# Design review: a helical minibinder against a Brassica cretica syntaxin-domain protein

The binder covered a long helical face near the start of the target, a Syntaxin N-terminal domain-containing protein from Brassica cretica. A hydrophobic stripe ran along this face, aliphatic at one end and rich in phenylalanine at the other, with arginines and aspartates on its flanks.

Target sequence: MTRSATLEESMQRIGALDNNVDELRRRFDSLDDRFNRFVATTEVNNQSKETKMDERFSSLESTLTAFIATIQQSNPRSSQPESSGANPTQEDPRNLNQSLLQTVSYSDKPSLEQ

Starting binder: SEKEEIRAAIRYIFRQIYAIRRLNARVKARIKAAKKAGADDDIIEEYEDYLKDLNKLLEQYVKVAKELAEEL

Here is the predicted structure of the unmutated complex.
Amino acid sequence: MTRSATLEESMQRIGALDNNVDELRRRFDSLDDRFNRFVATTEVNNQSKETKMDERFSSLESTLTAFIATIQQSNPRSSQPESSGANPTQEDPRNLNQSLLQTVSYSDKPSLEQ
Amino acid sequence: SEKEEIRAAIRYIFRQIYAIRRLNARVKARIKAAKKAGADDDIIEEYEDYLKDLNKLLEQYVKVAKELAEEL
């Protein structure tokens, strides 16, 4: 059984290329794991920021309620000084409480069809 | 017959090229997602290096297919 040298050499090169593709697929899985851990960490940090914002909101509500109660006890003229909380870092009043459950909509099949 | 083996090898190469192009598209989508999520430059650079290696493999498969086609 004889093949041309070109055909035999090409089949060997195809085999080597297939091995390289297998190695790249394993490398992609490793990169994907690192990215998925980054996304998970980012979601945890975002939840911490929302918890912090909720705590500041609750503290502000408590302070304001106590201030209003004090004024209502002693003075019909209500003047509200504009003492804000320590630092408002975000001004998204309602969107902060929306669900963090974001379905990352990306398809695993970006290619249409064949 | 040798020509039938050459044609079979070329068809196999095209199937591999198609699979690699699909993988290429997935990696590009991951780069876009990583940039949007604010991932570290290290992660983005590794995906971009992966794309470069993938494109080099594509070129090598194409080269083998062209050399085989010259034998037909």

The 72-residue binder laid two helices along the stripe. Its termini sat near target Leu7, its helix midpoints near target Val21 and Leu24, and its connecting loop near target Phe38.

All structures and outcomes here came from computation, not from an assay. Each step was made on, and compared with, the best design so far, called the reference.

## Step 1: p.Tyr18Ala/p.Tyr47Phe

The binder carrying p.Tyr18Ala/p.Tyr47Phe matched the starting reference in predicted binding and was not kept. Phe47 still lay against target Phe28, Leu31 and Phe35, but without the hydroxyl it lost hydrogen bonds to Asp32 and the Leu31 backbone. The ring therefore seemed more important than the hydroxyl. Binder position 18 made no lasting contact in either form.

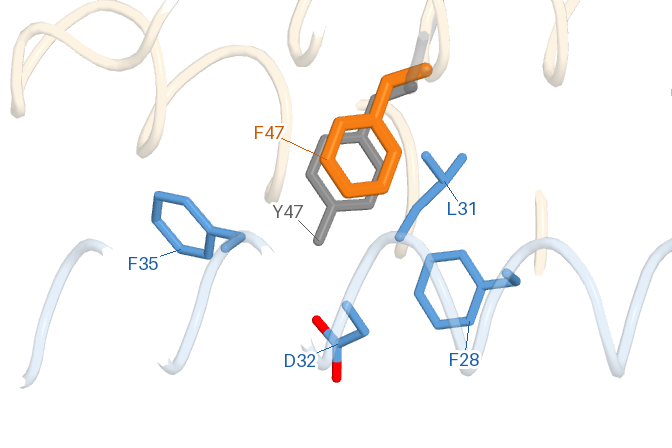
The p.Tyr47Phe change, old side chain gray and new orange, with target Phe28, Leu31, Asp32 and Phe35 in blue. Throughout, dashed lines are the polar contacts of just the one model drawn; the discussion ignores those that don't recur across predictions.

## Step 2: p.Ile13Phe/p.Tyr61Trp

In the model, p.Ile13Phe/p.Tyr61Trp left the binder far worse at binding, and it was dropped. Binder Ile13 had rested on target Ile14, while binder Tyr61 had covered target Leu17 and Val21 and hydrogen-bonded to Asp18. The variant could not be placed reliably, so its contacts were unknown. Either larger side chain may have crowded the interface.

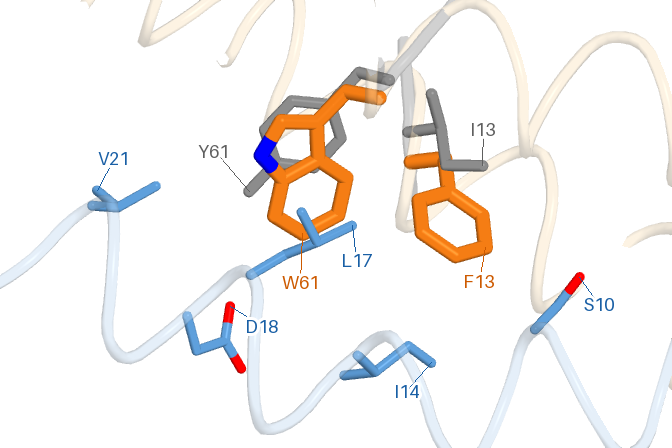
The p.Ile13Phe/p.Tyr61Trp changes with target Ile14, Leu17, Asp18 and Val21.

## Step 3: p.Ile6Gln/p.Glu67His

The binder bearing p.Ile6Gln/p.Glu67His was predicted to stick as well as the reference, which stayed. Gln6 only grazed target Leu7, where isoleucine had nestled. His67 gave up glutamate's salt bridge to target Arg13 and met target Thr6 instead. Neither original contact appeared essential.

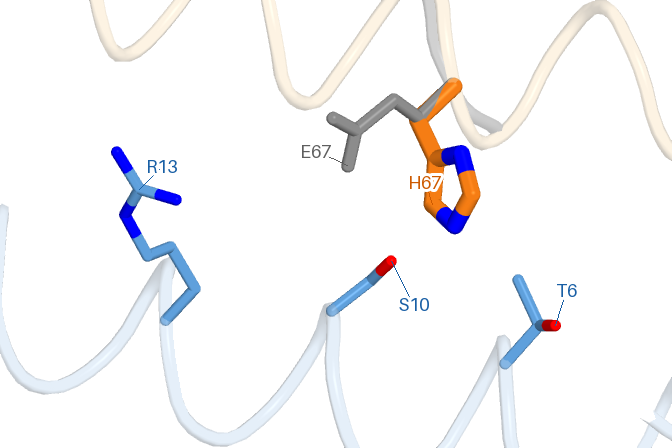
The p.Glu67His change with target Thr6, Ser10 and Arg13.

## Step 4: p.Ile13Tyr/p.Ala39Gly

With p.Ile13Tyr/p.Ala39Gly, predicted binding fell far below the reference, and the pair was discarded. Tyr13 reached beyond target Ile14 to Ser10 and Leu17, hydrogen-bonding to the Ser10 backbone, but other contacts disappeared, including binder Val64 against target Ile14. In the loop, Gly39 nearly lost target Phe38. As in step 2, a ring at position 13 may have been too bulky, although a more flexible loop could also have contributed.

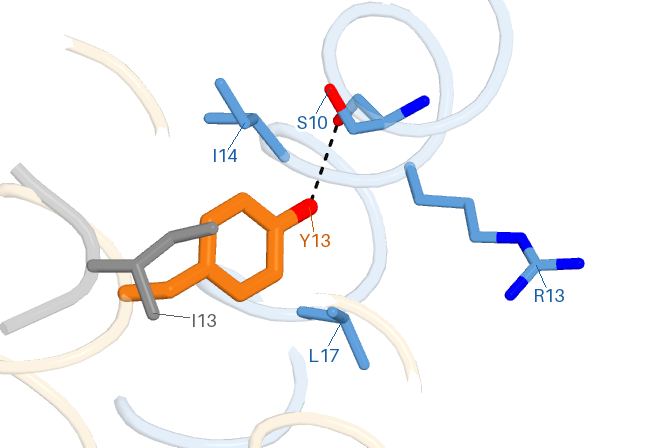
The p.Ile13Tyr change with target Ser10, Arg13, Ile14 and Leu17.

## Step 5: p.Glu2Asp/p.Ile6Ala

The p.Glu2Asp/p.Ile6Ala changes left modelled binding no better or worse and were not adopted. Like glutamate, Asp2 touched target Leu7 and hydrogen-bonded to Ser4, now through that residue's backbone. Ala6 scarcely reached target Leu7, again suggesting that the isoleucine was dispensable.

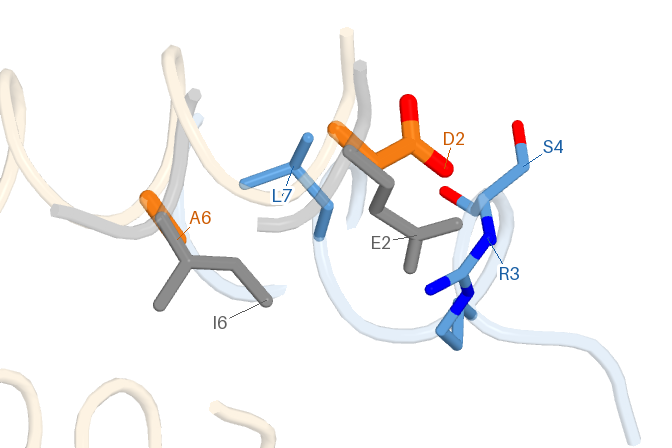
The p.Glu2Asp/p.Ile6Ala changes with target Arg3, Ser4 and Leu7.

## Step 6: p.Tyr47Glu/p.Val64Trp

The binder bearing p.Tyr47Glu/p.Val64Trp was expected to stick far worse than the reference and was rejected. Glu47 kept target Leu31 but lost Phe28, Phe35 and tyrosine's hydrogen bonds. Trp64 kept target Arg13 but traded Ser10 and Ile14 for Leu17, and central contacts with target Val21 and Leu24 thinned. Charge in a hydrophobic patch and excess bulk at position 64 were both plausible causes.

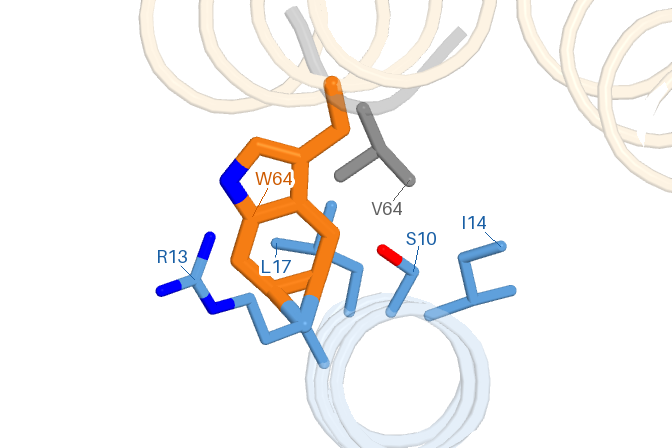
The p.Val64Trp change with target Ser10, Arg13, Ile14 and Leu17.

## Step 7: p.Glu2Met/p.Tyr12Arg

The p.Glu2Met/p.Tyr12Arg variant equalled the reference in computed binding without replacing it. Met2 lost glutamate's hydrogen bond but lay along target Arg3, Ser4 and Leu7. Arg12 stayed on target Ile14 and replaced tyrosine's hydrogen bond to target Asp18 with a salt bridge, apparently filling a similar role.

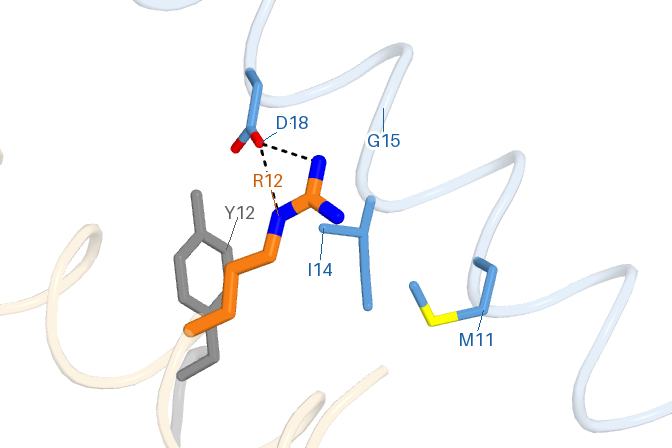
The p.Tyr12Arg change with target Met11, Ile14, Gly15 and Asp18.

## Step 8: p.Tyr18Lys/p.Leu54Ile

In the model, p.Tyr18Lys/p.Leu54Ile made little difference to binding, so the reference stood. Lys18, like tyrosine, found no stable partner, and both leucine and isoleucine at binder position 54 merely brushed target Leu24. Contacts gained elsewhere, including a hydrogen bond from binder Gln16 to target Asp18, brought no evident benefit.

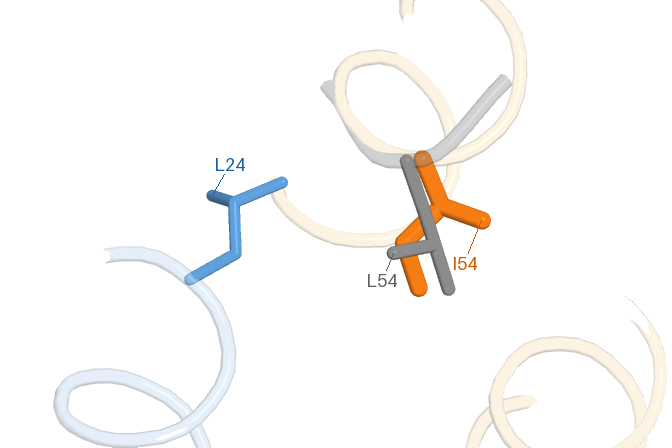
The p.Leu54Ile change with target Leu24.

## Step 9: p.Glu2Leu/p.Ala37Met

The binder bearing p.Glu2Leu/p.Ala37Met was predicted to stick better and became the reference. Leu2 exchanged a hydrogen bond to target Ser4 for close contact across Arg3, Ser4 and Leu7. At the first helix's far end, alanine had hardly reached target Phe38, whereas Met37 extended over Phe38, Val39 and Thr42. The pose shifted, bringing target Arg3 into a backbone hydrogen bond with binder Glu71 and near the like-charged binder Lys3.

Wider hydrophobic coverage probably helped. Met2 had made similar contacts without a gain in step 7, which hinted at Met37, but neither change was tested alone.

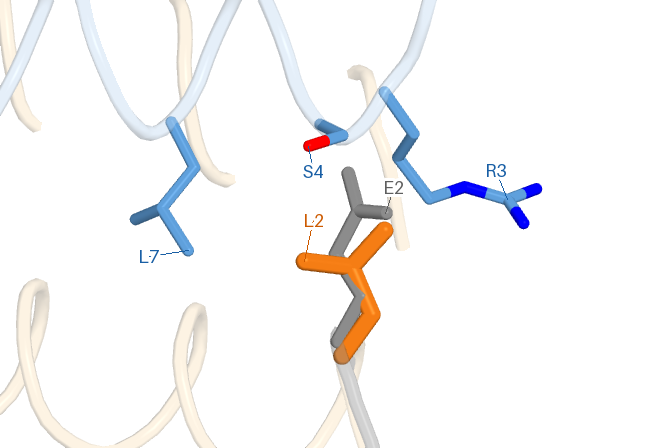
The p.Glu2Leu change with target Arg3, Ser4 and Leu7, the old binder overlaid on the new pose.

## Step 10: p.Phe14Leu/p.Leu68Trp

Adding p.Phe14Leu/p.Leu68Trp put predicted binding far below the new reference, and both changes were abandoned. Binder position 14 had no persistent contact either way. Trp68 kept leucine's partners, target Leu7 and Ser10, and added Met11, Ile14 and a hydrogen bond to Ser10. However, binder Leu2 lost target Ser4, and binder Glu5 lost target Leu7. The large indole may have displaced the neighbouring helix.

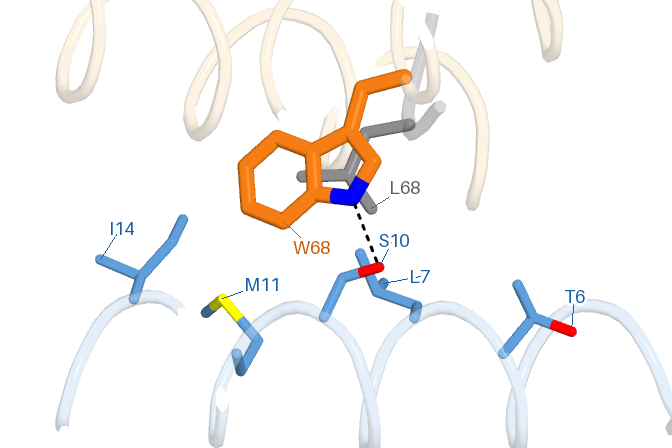
The p.Leu68Trp change with target Leu7, Ser10, Met11 and Ile14.

## Step 11: p.Ala39Val/p.Tyr50Phe

The p.Ala39Val/p.Tyr50Phe changes left modelled binding about level and were not kept. Val39 added target Phe35 to alanine's contact with Phe38, while binder Met37 lost target Thr42. Phe50 still covered target Leu24, Arg27 and Phe28, so tyrosine's hydrogen bond to the Leu24 backbone seemed unnecessary.

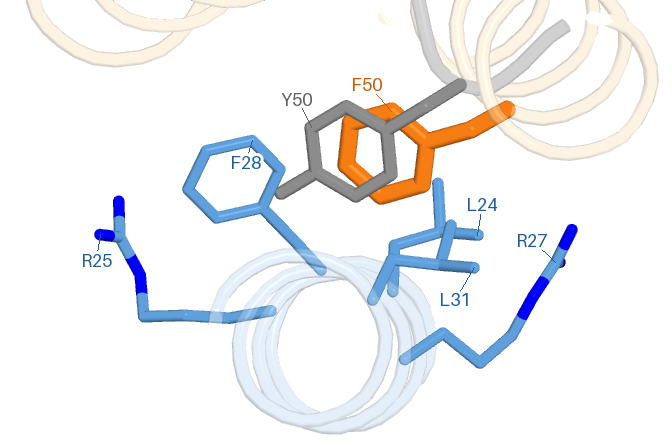
The p.Tyr50Phe change with target Leu24, Arg27 and Phe28.

## Step 12: p.Tyr18Arg/p.Val27Thr

With p.Tyr18Arg/p.Val27Thr, the binder was expected to hold as well as the reference, which remained. Position 18 still had no steady partner. Thr27, similar in shape to valine but more polar, retained only a glancing contact with target Phe28, a loss that appeared tolerable.

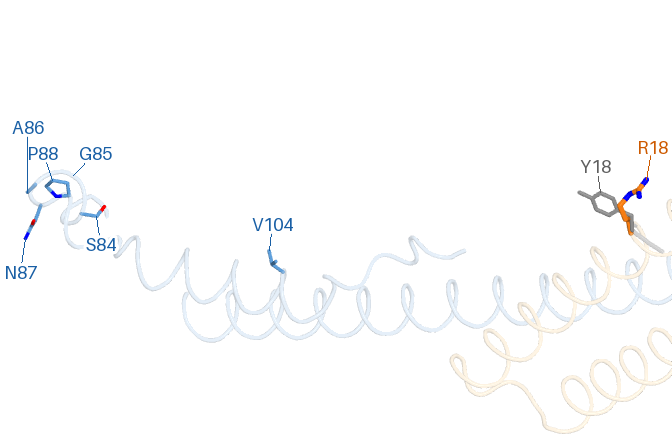
The p.Tyr18Arg change with target Ser84 through Pro88 and Val104.

## Step 13: p.Tyr18Arg/p.Ala19Gly

The binder carrying p.Tyr18Arg/p.Ala19Gly matched the reference in predicted binding and was set aside. Arg18 again formed nothing lasting, and Gly19 removed alanine's faint touch on target Arg25. Glycine tends to destabilize helices, but no penalty showed here.

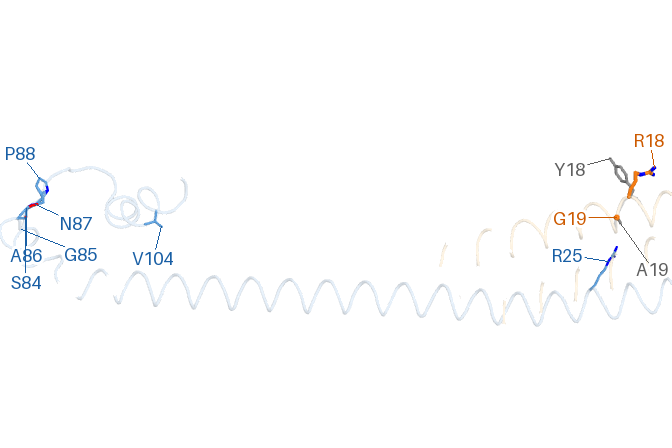
The p.Tyr18Arg/p.Ala19Gly changes with target Arg25, Ser84 through Pro88 and Val104.

## Step 14: p.Phe14Ala/p.Tyr18Arg

In the model, p.Phe14Ala/p.Tyr18Arg neither strengthened nor weakened binding, and the reference held. Neither position engaged the target consistently before or after, which probably explained why both rings could be removed from the first helix.

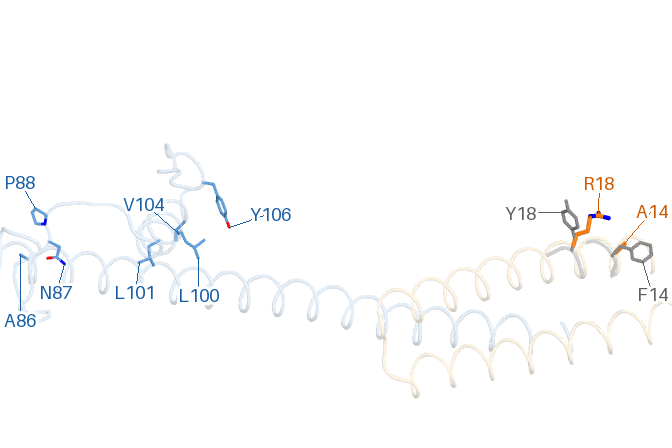
The p.Phe14Ala/p.Tyr18Arg changes with target Ala86 through Pro88, Leu100, Leu101, Val104 and Tyr106.

## Step 15: p.Val64Ala/p.Lys66Ala

The binder bearing p.Val64Ala/p.Lys66Ala was predicted to stick worse than the reference and was dropped. Val64 had fitted among target Ser10, Arg13 and Ile14, and alanine held none of them. Binder Leu2 also lost target Ser4, and binder Glu71 lost target Arg3. Because position 66 had no stable contact in either form, the gap at 64 was the likelier cause.

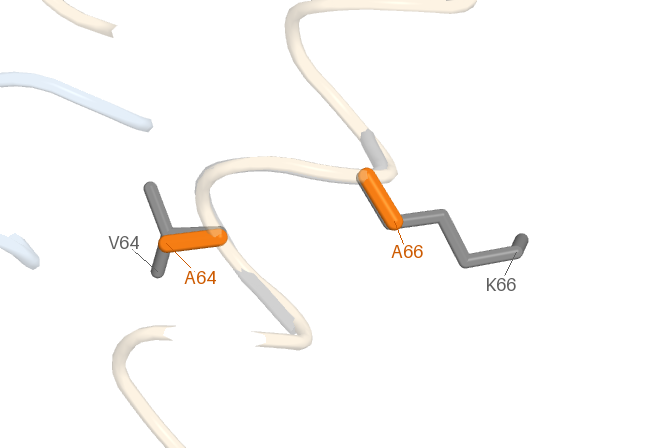
The p.Val64Ala/p.Lys66Ala changes, the old binder overlaid on the new pose, with no target residue near enough to draw.

## Step 16: p.Lys3Ala/p.Arg22His

The p.Lys3Ala/p.Arg22His variant performed like the reference in computed binding and was not adopted. Ala3 removed the positive charge beside target Arg3, while binder position 22 remained without a steady partner. Any repulsion from the lysine was presumably minor.

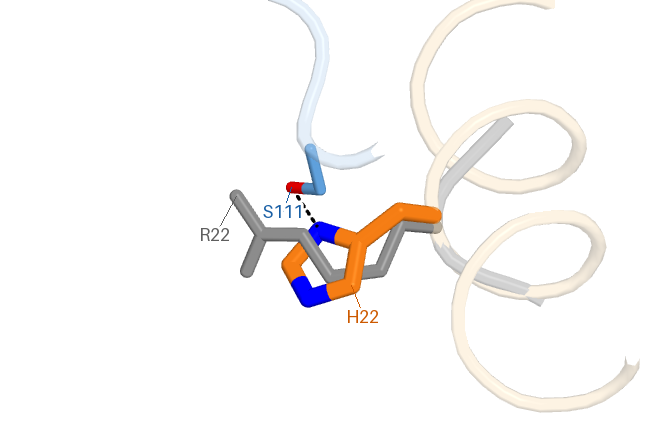
The p.Arg22His change with target Ser111, the old binder overlaid on the new pose.

## Step 17: p.Leu2Phe/p.Glu67Lys

The p.Leu2Phe/p.Glu67Lys changes left modelled binding much the same, so the reference stayed. Phe2 kept target Arg3 and Leu7 but lost Ser4. Lys67 touched target Thr6 and switched its salt bridge from target Arg13 to Glu9. Having partners of both signs nearby may have made the charge reversal tolerable.

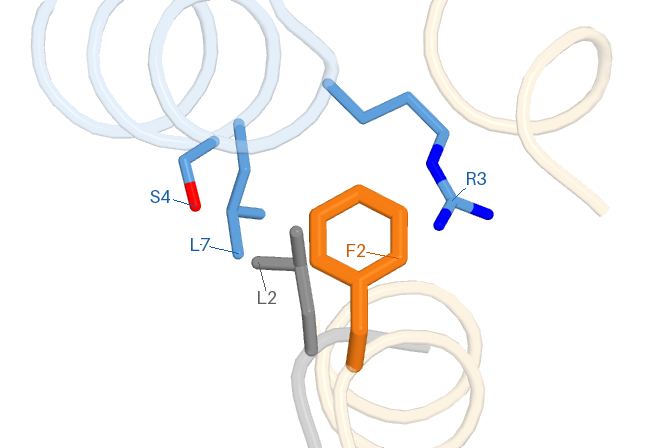
The p.Leu2Phe change with target Arg3, Ser4 and Leu7.

## Step 18: p.Tyr50Ile/p.Val64Ile

With p.Tyr50Ile/p.Val64Ile, the binder was predicted to stick better and became the reference. Ile50 kept target Arg27 and Phe28 but gave up Leu24. Ile64 met the same target residues as valine, Ser10, Arg13 and Ile14, with an extra carbon. Around the loop, binder Ala33 and Ala39 gained target Phe35, although binder Met37 lost target Thr42.

Isoleucine may have filled site 64 more snugly, or the smaller residue at 50 may have let the helices settle closer. The two effects were not separated.

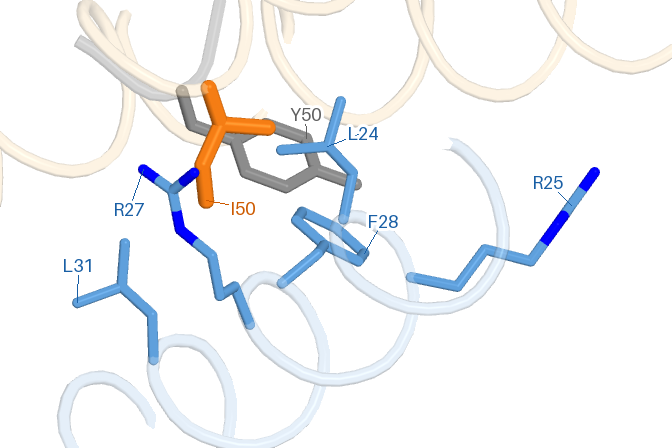
The p.Tyr50Ile change with target Leu24, Arg27, Phe28 and Leu31.

## Step 19: p.Ile20Val/p.Glu70Ala

The binder carrying p.Ile20Val/p.Glu70Ala matched the reference in predicted binding and was not kept. Val20, though shorter than isoleucine, still reached target Val21, and binder position 70 made no lasting contact either way.

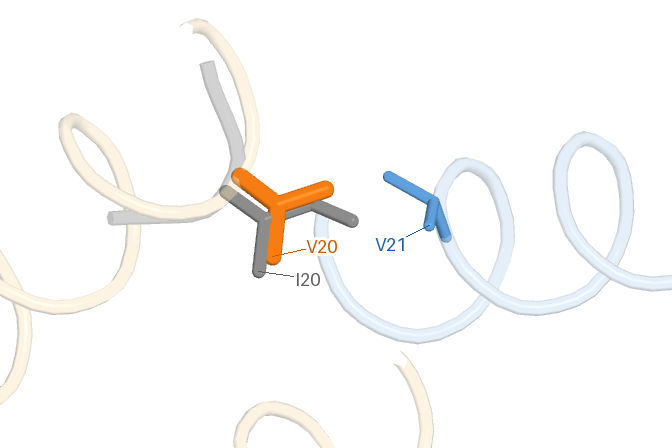
The p.Ile20Val change with target Val21.

## The resulting design

The best design came from step 18. It carried p.Glu2Leu/p.Ala37Met/p.Tyr50Ile/p.Val64Ile and was predicted to bind better than the start.

Final binder: SLKEEIRAAIRYIFRQIYAIRRLNARVKARIKAAKKMGADDDIIEEYEDILKDLNKLLEQYVKIAKELAEEL

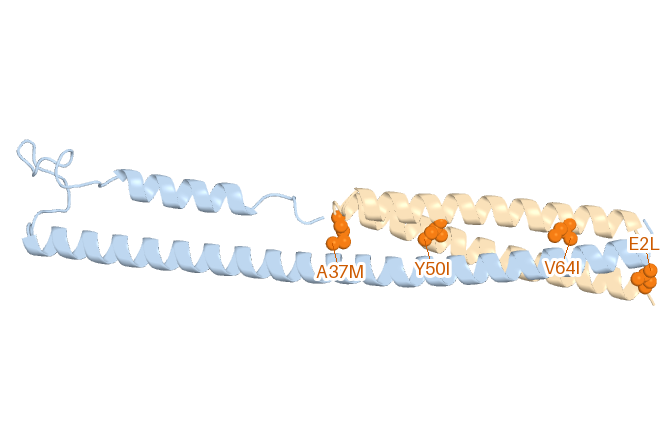
The final complex, target pale blue and binder pale orange, with side chains that differ from the start as orange spheres.

## What this target wanted

The predictions favored hydrophobic coverage of the whole stripe, although paired changes made each assignment an inference. Binder Leu2 and Met37 covered its ends. Along target Leu7 to Ile14, medium aliphatic side chains fared best: binder Ile13, Ile64 and Leu68. In the middle, binder Ile20, Leu57 and Tyr61 surrounded target Val21, while binder Tyr12 and Tyr61 hydrogen-bonded to target Asp18. The patch of target Phe28, Leu31 and Phe35 suited an aromatic ring at binder position 47, with isoleucine sufficient at 50. Binder Arg30, Glu46 and Asp53 formed flanking salt bridges whose importance went untested.

The predictions argued against rings at binder position 13, tryptophan at 61, 64 or 68, alanine at 64 and glutamate at 47. They were largely indifferent to the changes tried at 3, 6, 18, 22, 67 and 70, and to the hydroxyls at 47 and 50. Overall, they favored closely fitting nonpolar side chains over bulky ones that gained local contacts while others along the helix were lost.